# Editing a minibinder against an Alistipes DUF1573 protein

The starting design is a 63-residue, three-helix minibinder that lies against its target, a DUF1573 domain-containing protein from Alistipes, with all three helices in contact.

Target sequence: MDRDSISNQYREHAITWFESNTAPLYTYLNAELLQSDTTKTAKIEFDTKMVDFGEISIKAPNKKVIKYSNTGNAPLVIVSALTSCSCIKVTWEQKPLLTGQVGEICITYNGSEENLGAFNRSIILITNATKRNEILTAKGQATL

Starting design: GRKYSKKESERRIRFYLKVLYPVLVEMIGDKKEAYRIVKNMEKKYLKNLDEAKLFFIVKQFFN

Co-folded model of the target and the binder:
């Protein structure tokens, strides 16, 4: 689904408000992203965007790995990952990934008795690549 | 010091997430999952009142 189907007026209002009210914060947070030549961009590619844990016990460590690469010509940085459940922890290498390098995203399912059964969770990965947002999926069946 | 009062930080956090929700619905195509993400973020960011980091994250959806 294309974000452009969202009202441009709503988007422009939100952006204007953020810029006028958060300039000092924006300056502070820019240090977390590499600045690059405007003719250069990072680009991220994944070996898979879905991990299937299968049937797993919440009493055991449950980890899956997604490999990703920088196919652009500027350093790639993963900014954040948003999850729908604290039961999913997402970690990655904090150091910028240079052109052609391969990194790993580790997805850990850490469920509780309150989260048993089938799960199918979205993970929104935010990067400095031209397409800033990527959707990853983690699914499985959690048991005792 | 804090830049904002506790109540103002909470108000900002809730506002940023209100703005983010429809974008997530559009991206994911699943209102329930988008809502769960927003609520998970709300819980996280209200705990430490880190509205600045949340703003930076939300801004990435409006480049």
């Amino acid at each position: 689904m294309d974000r452009d189907s969202i009202s441009n007026q709503y988007r422009e209002h939100a952006i204007t408000w953020f810029e006028s009210n958060t300039a000092p914060l924006y300056t502070y947070l820019n240090a977390e992203l590499l600045q690059s030549d405007t003719t250069k961009t990072a680009k991220i590619e994944f070996d898979t965007k879905m991990v299937d844990f299968g049937e797993i016990s919440i009493k055991a460590p449950n980890k899956k790995v997604i490999k990703y690469s920088n196919t652009g010509n500027a350093p790639l940085v993963i900014v954040s990952a948003l999850t729908s459940c604290s039961c999913i922890k997402v970690t990655w290498e904090q150091k910028p990934l240079l052109t052609g390098q391969v990194g790993e995203i580790c997805i850990t399912y850490n469920g509780s008795e309150e989260n048993l059964g089938a799960f199918n969770r979205s993970i929104i990965l935010i990067t400095n690549a031209t397409k800033r947002n990527e959707i990853l999926t983690a699914k499985g069946q959690a048991t005792l | 010091g804090r830049k904002y009062s506790k109540k103002e930080s909470e108000r900002r956090i809730r506002f940023y997430l209100k703005v983010l929700y429809p974008v997530l619905v559009e991206m994911i195509g699943d209102k329930k999952e988008a809502y769960r993400i927003v609520k998970n973020m709300e819980k996280k960011y209200l705990k430490n009142l880190d509205e600045a980091k949340l703003f930076f994250i939300v801004k990435q959806f409006f480049n």

Binder helix 1 reaches from target Ile6, Tyr10 and Trp17 to the strand residues Ile124 and Ile135. Helix 2 runs along target Leu82 to Cys85 and meets Arg121. Helix 3 covers a largely nonpolar target surface that includes Phe18, Val79, Leu82 and Ile126.

All structures and binding effects here are computed predictions, not measurements. Each round edits the parent sequence, the best binder so far, which is replaced only when a variant improves on it.

Round 1. Y4L/F55R replaces Tyr4, which has no steady target contact, and Phe55 in helix 3, which rests on target Phe18, Thr22 and Leu25. One would expect this variant to bind much more weakly than the parent sequence. No reliable pose emerges. A charge may suit that mostly nonpolar patch poorly, although Y4L could also contribute.

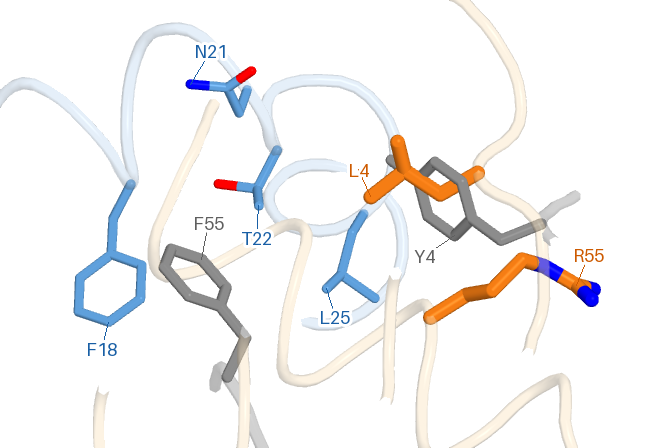
Y4L/F55R overlaid on the parent pose near target Phe18, Asn21, Thr22 and Leu25, with old side chains gray, new ones orange and target residues blue. Dashes in these pictures mark polar contacts in a single prediction; the text goes by what most predictions agree on, which may be fewer bonds.

Round 2. M41Q changes a helix 2 methionine that lies against target Leu82. Judged against the parent sequence, it confers greatly diminished predicted binding. The binder's placement becomes uncertain, which suggests that the starting arrangement depends on this nonpolar contact.

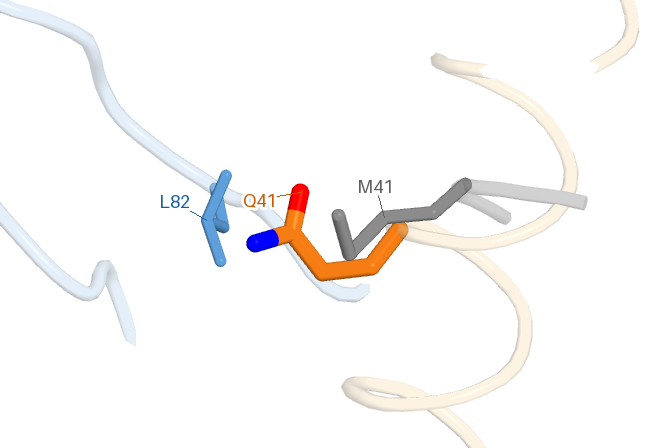
M41Q overlaid on the parent pose beside target Leu82.

Round 3. E33F/K53N replaces Lys53, which has no steady partner, and Glu33 in helix 2, which forms a salt bridge with target Arg121 and hydrogen bonds with Ser84 and the Ser122 backbone. Computed binding comes out far weaker than for the parent sequence. No dependable pose remains, plausibly because phenylalanine can make none of these polar interactions, though K53N is not tested separately.

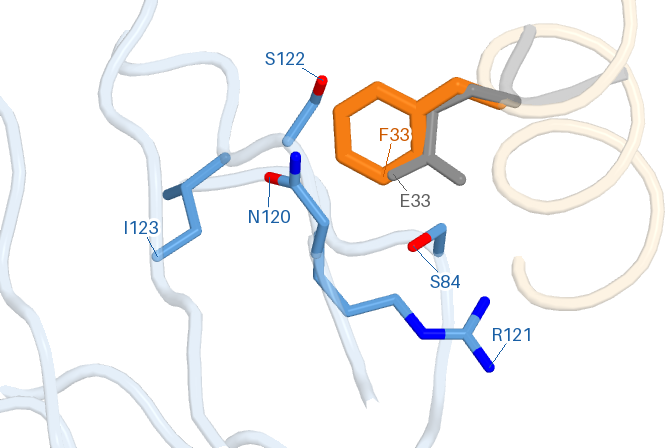
E33F overlaid on the parent pose near target Ser84, Arg121 and Ser122.

Round 4. E26A/F62L shortens Glu26 in helix 1, which touches target Ile6, and Phe62 near the binder's end, which contacts target Arg11 and Ile15. The variant shows much poorer predicted binding. Its pose is unresolved, and either smaller side chain may give up packing against the target's N-terminal segment.

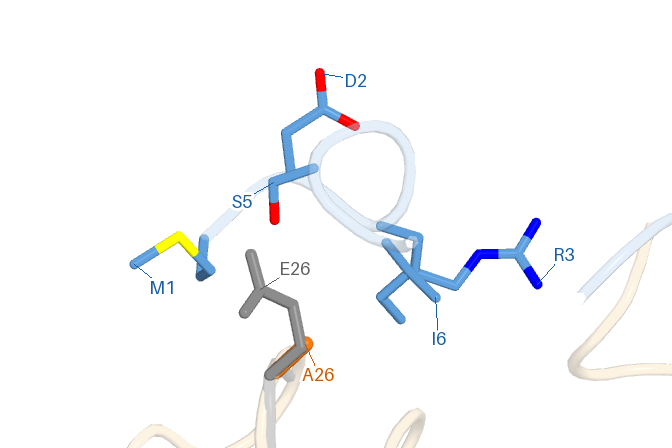
E26A overlaid on the parent pose near target Arg3, Ser5 and Ile6.

Round 5. F55L puts leucine in place of the ring that contacts target Phe18, Thr22 and Leu25. Against the parent sequence, it is predicted to roughly tie on binding, and it is not kept. Leu55 has no steady target contact, so the ring's packing appears dispensable. Its loss alone probably does not explain round 1.

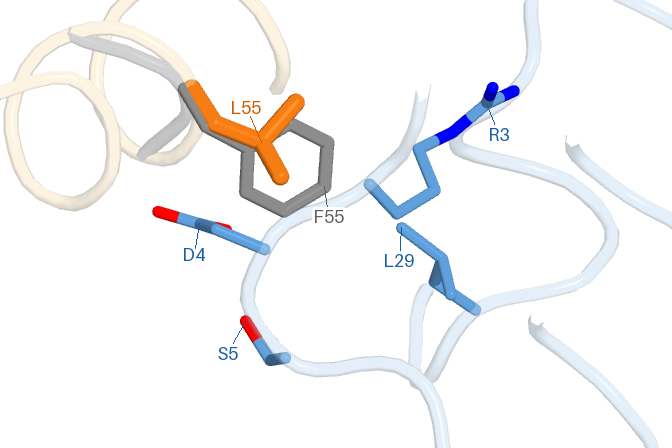
F55L, with the parent overlaid on the new pose, near target Arg3, Asp4, Ser5 and Leu29.

Round 6. R12E/E26M alters two helix 1 residues: Arg12, without a steady partner, and Glu26, against target Ile6. One would expect much weaker binding than for the parent sequence. The variant cannot be placed reliably. As in round 4, losing Glu26 may matter, but a second edit again obscures the cause.

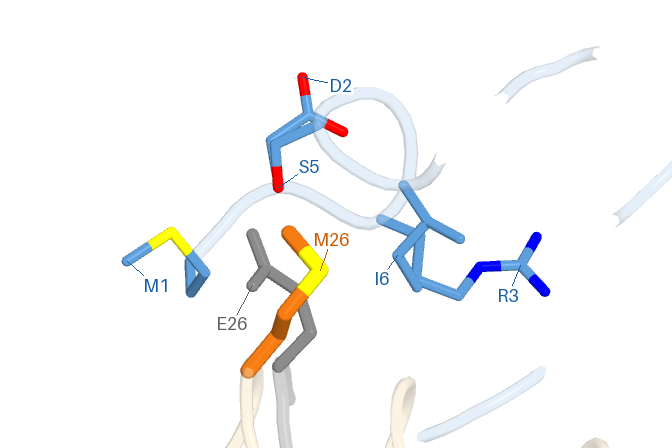
E26M overlaid on the parent pose near target Arg3, Ser5 and Ile6.

Round 7. A52P/F62L changes Ala52 in helix 3, which grazes target Leu25 and Leu29, and Phe62, which contacts target Arg11 and Ile15. Judged against the parent sequence, the pair confers diminished predicted binding. The pose shifts, and neither new residue holds a steady contact. Proline may disturb the helix, or leucine may fail to replace the ring's packing.

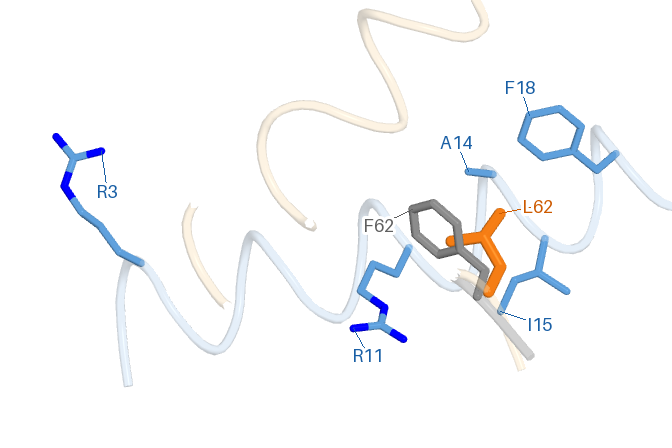
F62L near target Arg11, Ala14, Ile15 and Phe18.

Round 8. R12Y/I37A replaces Arg12, which lacks a steady contact, and Ile37 in helix 2, which rests on target Ser84. Modelled binding comes out far weaker than for the parent sequence. There is no trustworthy pose. Alanine may leave a gap against the target loop, but an effect of the tyrosine cannot be excluded.

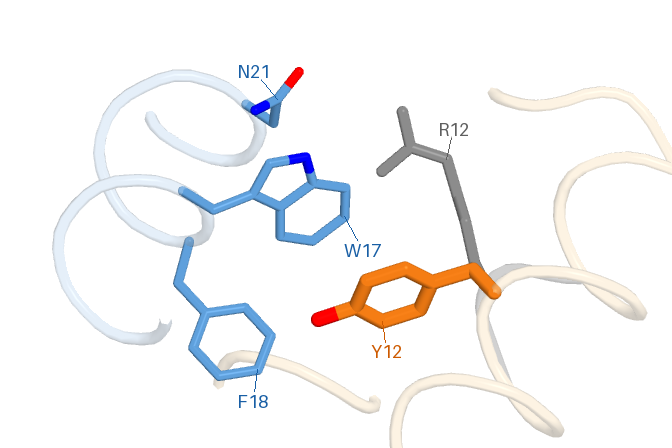
R12Y overlaid on the parent pose near target Trp17, Phe18 and Asn21.

Round 9. A52I enlarges the alanine that lightly touches target Leu25 and Leu29. The variant shows much poorer predicted binding. It finds no settled placement, possibly because a bulky, branched side chain does not fit here.

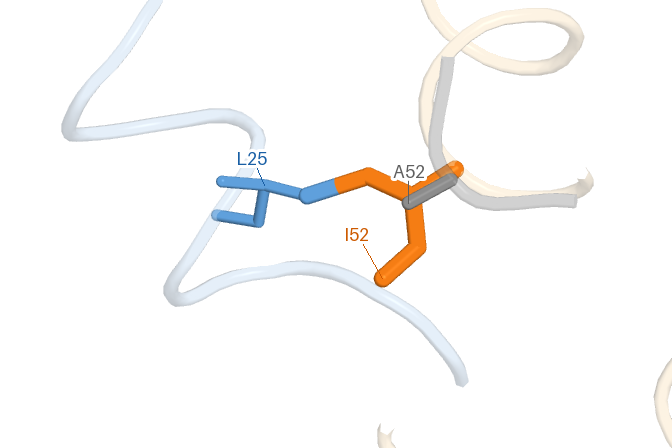
A52I beside target Leu25.

Round 10. Y16A/N40S replaces Tyr16 in helix 1, against target Trp17 and Phe18, and Asn40 in helix 2, which hydrogen-bonds to the side chain and backbone of target Thr83. Against the parent sequence, it is predicted to lose on binding. In a shifted pose, Ala16 has no steady contact and Ser40 only brushes Thr83. Lost aromatic packing, lost hydrogen bonds or both may be responsible.

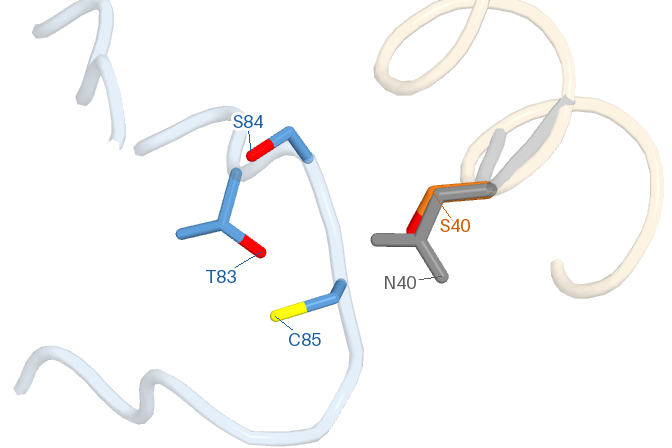
N40S, with the parent overlaid on the new pose, near target Thr83, Ser84 and Cys85.

Round 11. M27R/A52G changes Met27 in helix 1, which lies on target Ile124, Asn133 and Ile135, and Ala52, which grazes target Leu25 and Leu29. One would expect tighter binding, and the variant becomes the parent sequence. The binder shifts, leaving Arg27 lightly against target Asn133 and Ile135 and Gly52 just touching Trp17. These faint contacts do not explain the gain, which may come from the new seating.

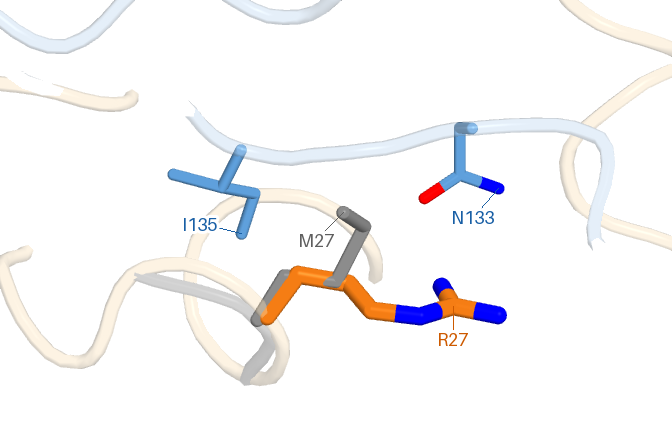
M27R, with the parent overlaid on the new pose, near target Asn133 and Ile135.

Round 12. M41Q again replaces the methionine against target Leu82, now alongside Arg27 and Gly52 in the binder. Judged against the parent sequence, it confers improved predicted binding and is carried forward. The pose shifts, and Gln41 keeps the Leu82 contact while hydrogen-bonding to the target Thr83 backbone. The contrast with round 2 suggests that the amide is useful only once the binder sits differently.

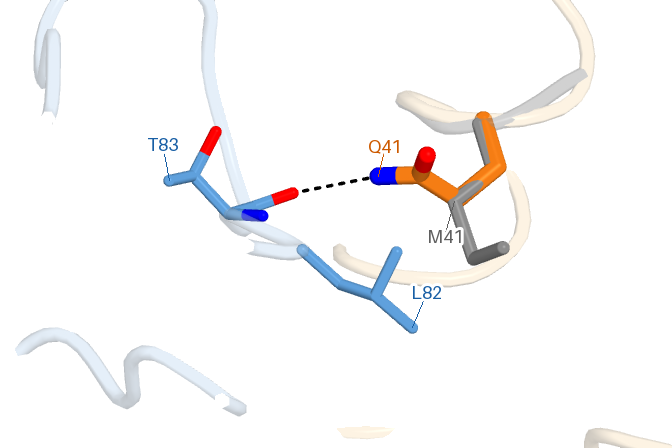
M41Q, with the parent overlaid on the new pose, near target Leu82 and Thr83.

Round 13. N40R/Q41M replaces two adjacent amides, both hydrogen-bonded to target Thr83. Computed binding comes out far weaker than for the parent sequence. Arg40 keeps its Thr83 bonds and reaches target Ser86 in a shifted pose, while Met41 retains only the Leu82 contact. Undoing round 12 probably accounts for part of the loss, and arginine's bulk may add to it.

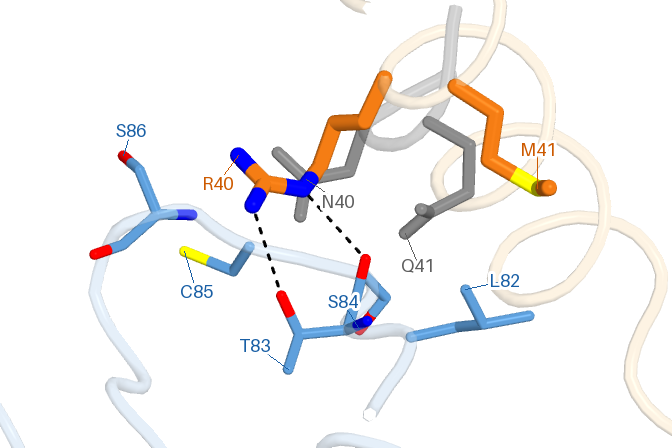
N40R/Q41M along target Leu82 to Ser86.

Round 14. R27G/Q60W replaces Arg27, which now hydrogen-bonds to target Asn133 and rests on Ile135, and Gln60 in helix 3, against target Ile126. The variant shows much poorer predicted binding. The pose moves, and Trp60 spreads across target residues including Leu33, Val79, Ile126 and Arg132, while Gly27 scarcely reaches Ile135. The added packing may not repay the lost hydrogen bonds, or the large ring may itself displace the binder.

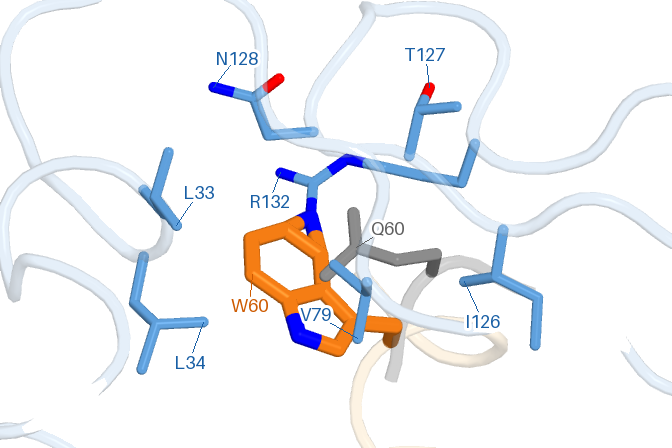
Q60W among target Leu33, Leu34, Val79, Ile126 and Arg132.

Round 15. R36L/F55R changes Arg36 in helix 2, which touches target Ser84 close to the positive Arg121, and Phe55, which by now has no steady contact. Against the parent sequence, it is predicted to win on binding, and both edits are kept. In a shifted pose, Leu36 retains the Ser84 contact and binder Ile37 gains target Leu82 and Thr83, though binder Gln41 loses its hydrogen bond. Relief of charge repulsion is a plausible cause. Arg55 has no steady partner, and may be tolerated because this position has left the patch it occupied in round 1.

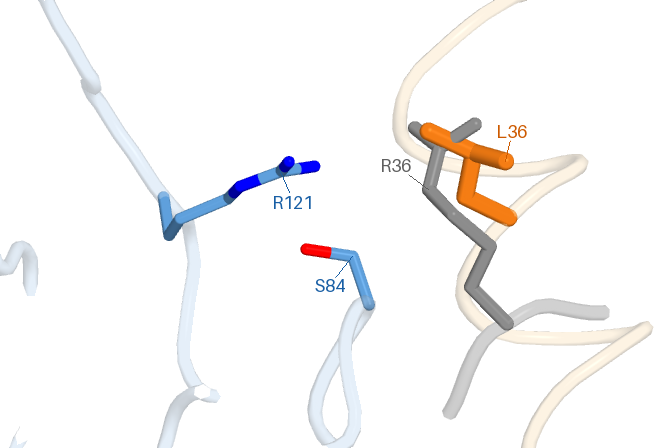
R36L near target Ser84 and Arg121.

Round 16. Q41H/G52Y replaces Gln41, against target Leu82, and Gly52, which now grazes target Tyr28. One would expect weaker binding than for the parent sequence. His41 keeps Leu82 and bonds to the target Thr83 backbone, and Tyr52 meets Tyr28. Losses elsewhere may outweigh these gains: binder Arg27 gives up its bond to the target Asn133 backbone, and binder Glu33 its packing against Arg121 and Ser122.

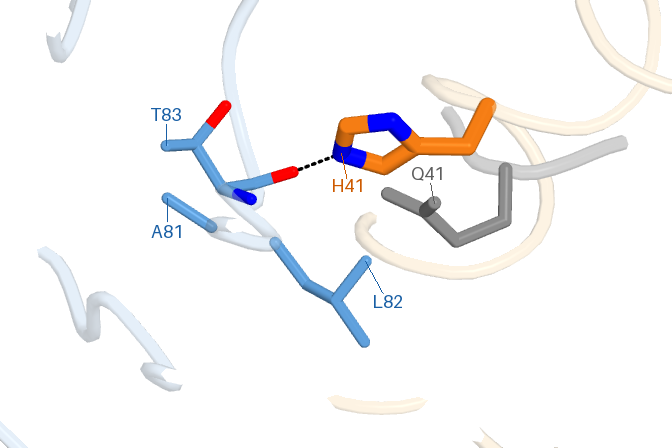
Q41H near target Ala81, Leu82 and Thr83.

Round 17. E33T/G52F alters Glu33, bonded to target Ser84, Arg121 and Ser122, and Gly52, lightly against target Tyr28. Judged against the parent sequence, the pair confers greatly diminished predicted binding. No reliable pose is found. Threonine is short and uncharged, so it probably cannot sustain the glutamate's interactions, and bulk at position 52 may also hurt.

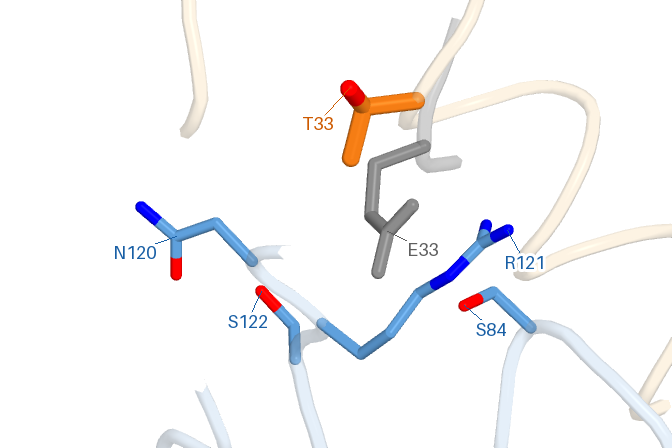
E33T overlaid on the parent pose near target Ser84, Arg121 and Ser122.

Round 18. L24R/K53W changes Leu24 in helix 1, which just reaches target Ile124, and Lys53 in helix 3, now against target Tyr28 and Val79. Modelled binding comes out far weaker than for the parent sequence. The placement is uncertain. A charge beside Ile124 and crowding by tryptophan are both possible causes.

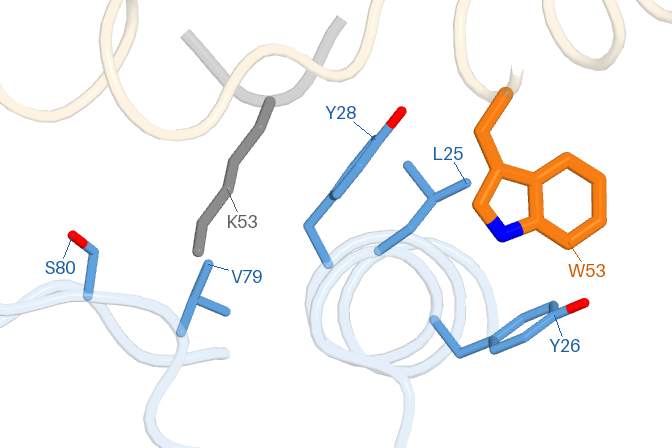
K53W overlaid on the parent pose near target Tyr28, Val79 and Ser80.

Round 19. L36K replaces the leucine resting on target Ser84. Against the parent sequence, it is predicted to lose on binding. Lys36 keeps that contact but sits near target Arg121, the pose shifts, and binder Glu33 loses its salt bridge. This single edit supports the inference that positive charge is unfavorable at position 36.

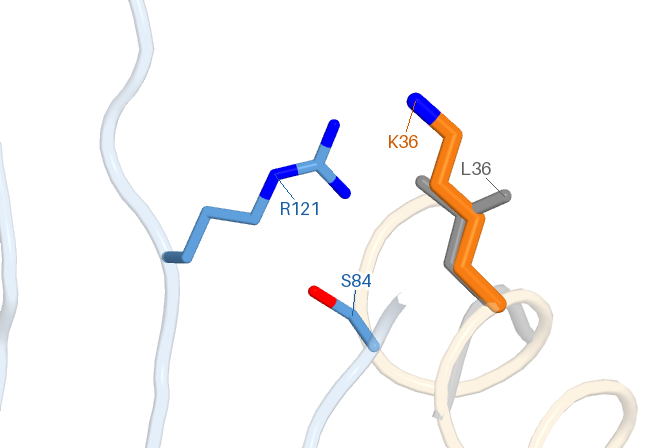
L36K, with the parent overlaid on the new pose, near target Ser84 and Arg121.

The best design is the round 15 variant, which carries M27R/R36L/M41Q/A52G/F55R. It has a confidently modelled interface and is predicted to bind far better than the starting design.

Final design: GRKYSKKESERRIRFYLKVLYPVLVERIGDKKEAYLIVKNQEKKYLKNLDEGKLRFIVKQFFN

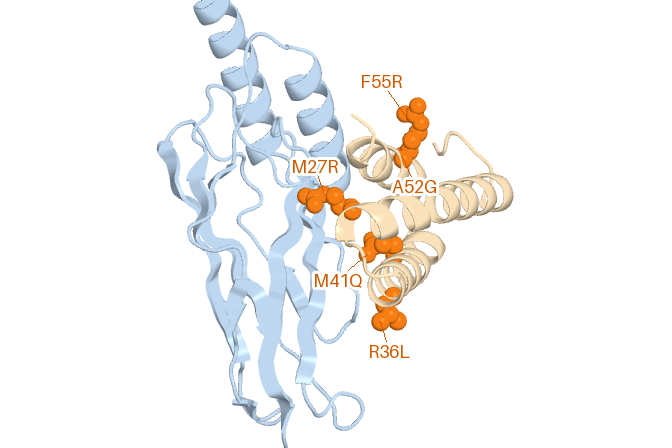
The final complex, with the target pale blue, the binder pale orange and side chains that differ from the start as orange spheres.

The predictions favor a binder seated on the target's strands, its Thr83 and Ser84 loop and its helix from Tyr28 to Gln35, without the starting contacts around Ile6 to Phe18. Nonpolar binder residues Ile28, Ile37, Phe56, Ile57 and Phe61 together cover target Val79, Leu82, Ile124 and Ile126, flanked by binder Lys53 and Gln60. Most of these nonpolar positions are never edited, so their role is inferred from the structure.

Around this packing, the predictions favor specific polar partners: glutamate at binder position 33 for target Ser84, Arg121 and Ser122, asparagine at 40 for Thr83, and arginine at 27 for Asn133. They prefer uncharged leucine at 36 and glycine at 52, and favor glutamine at 41 only after M27R/A52G is in place. The evidence for positions 27, 33 and 40, and for glycine itself at 52, comes from paired edits. The predictions argue against positive charge at 36, bulky residues at 52, and giving up these hydrogen bonds for a larger contact surface.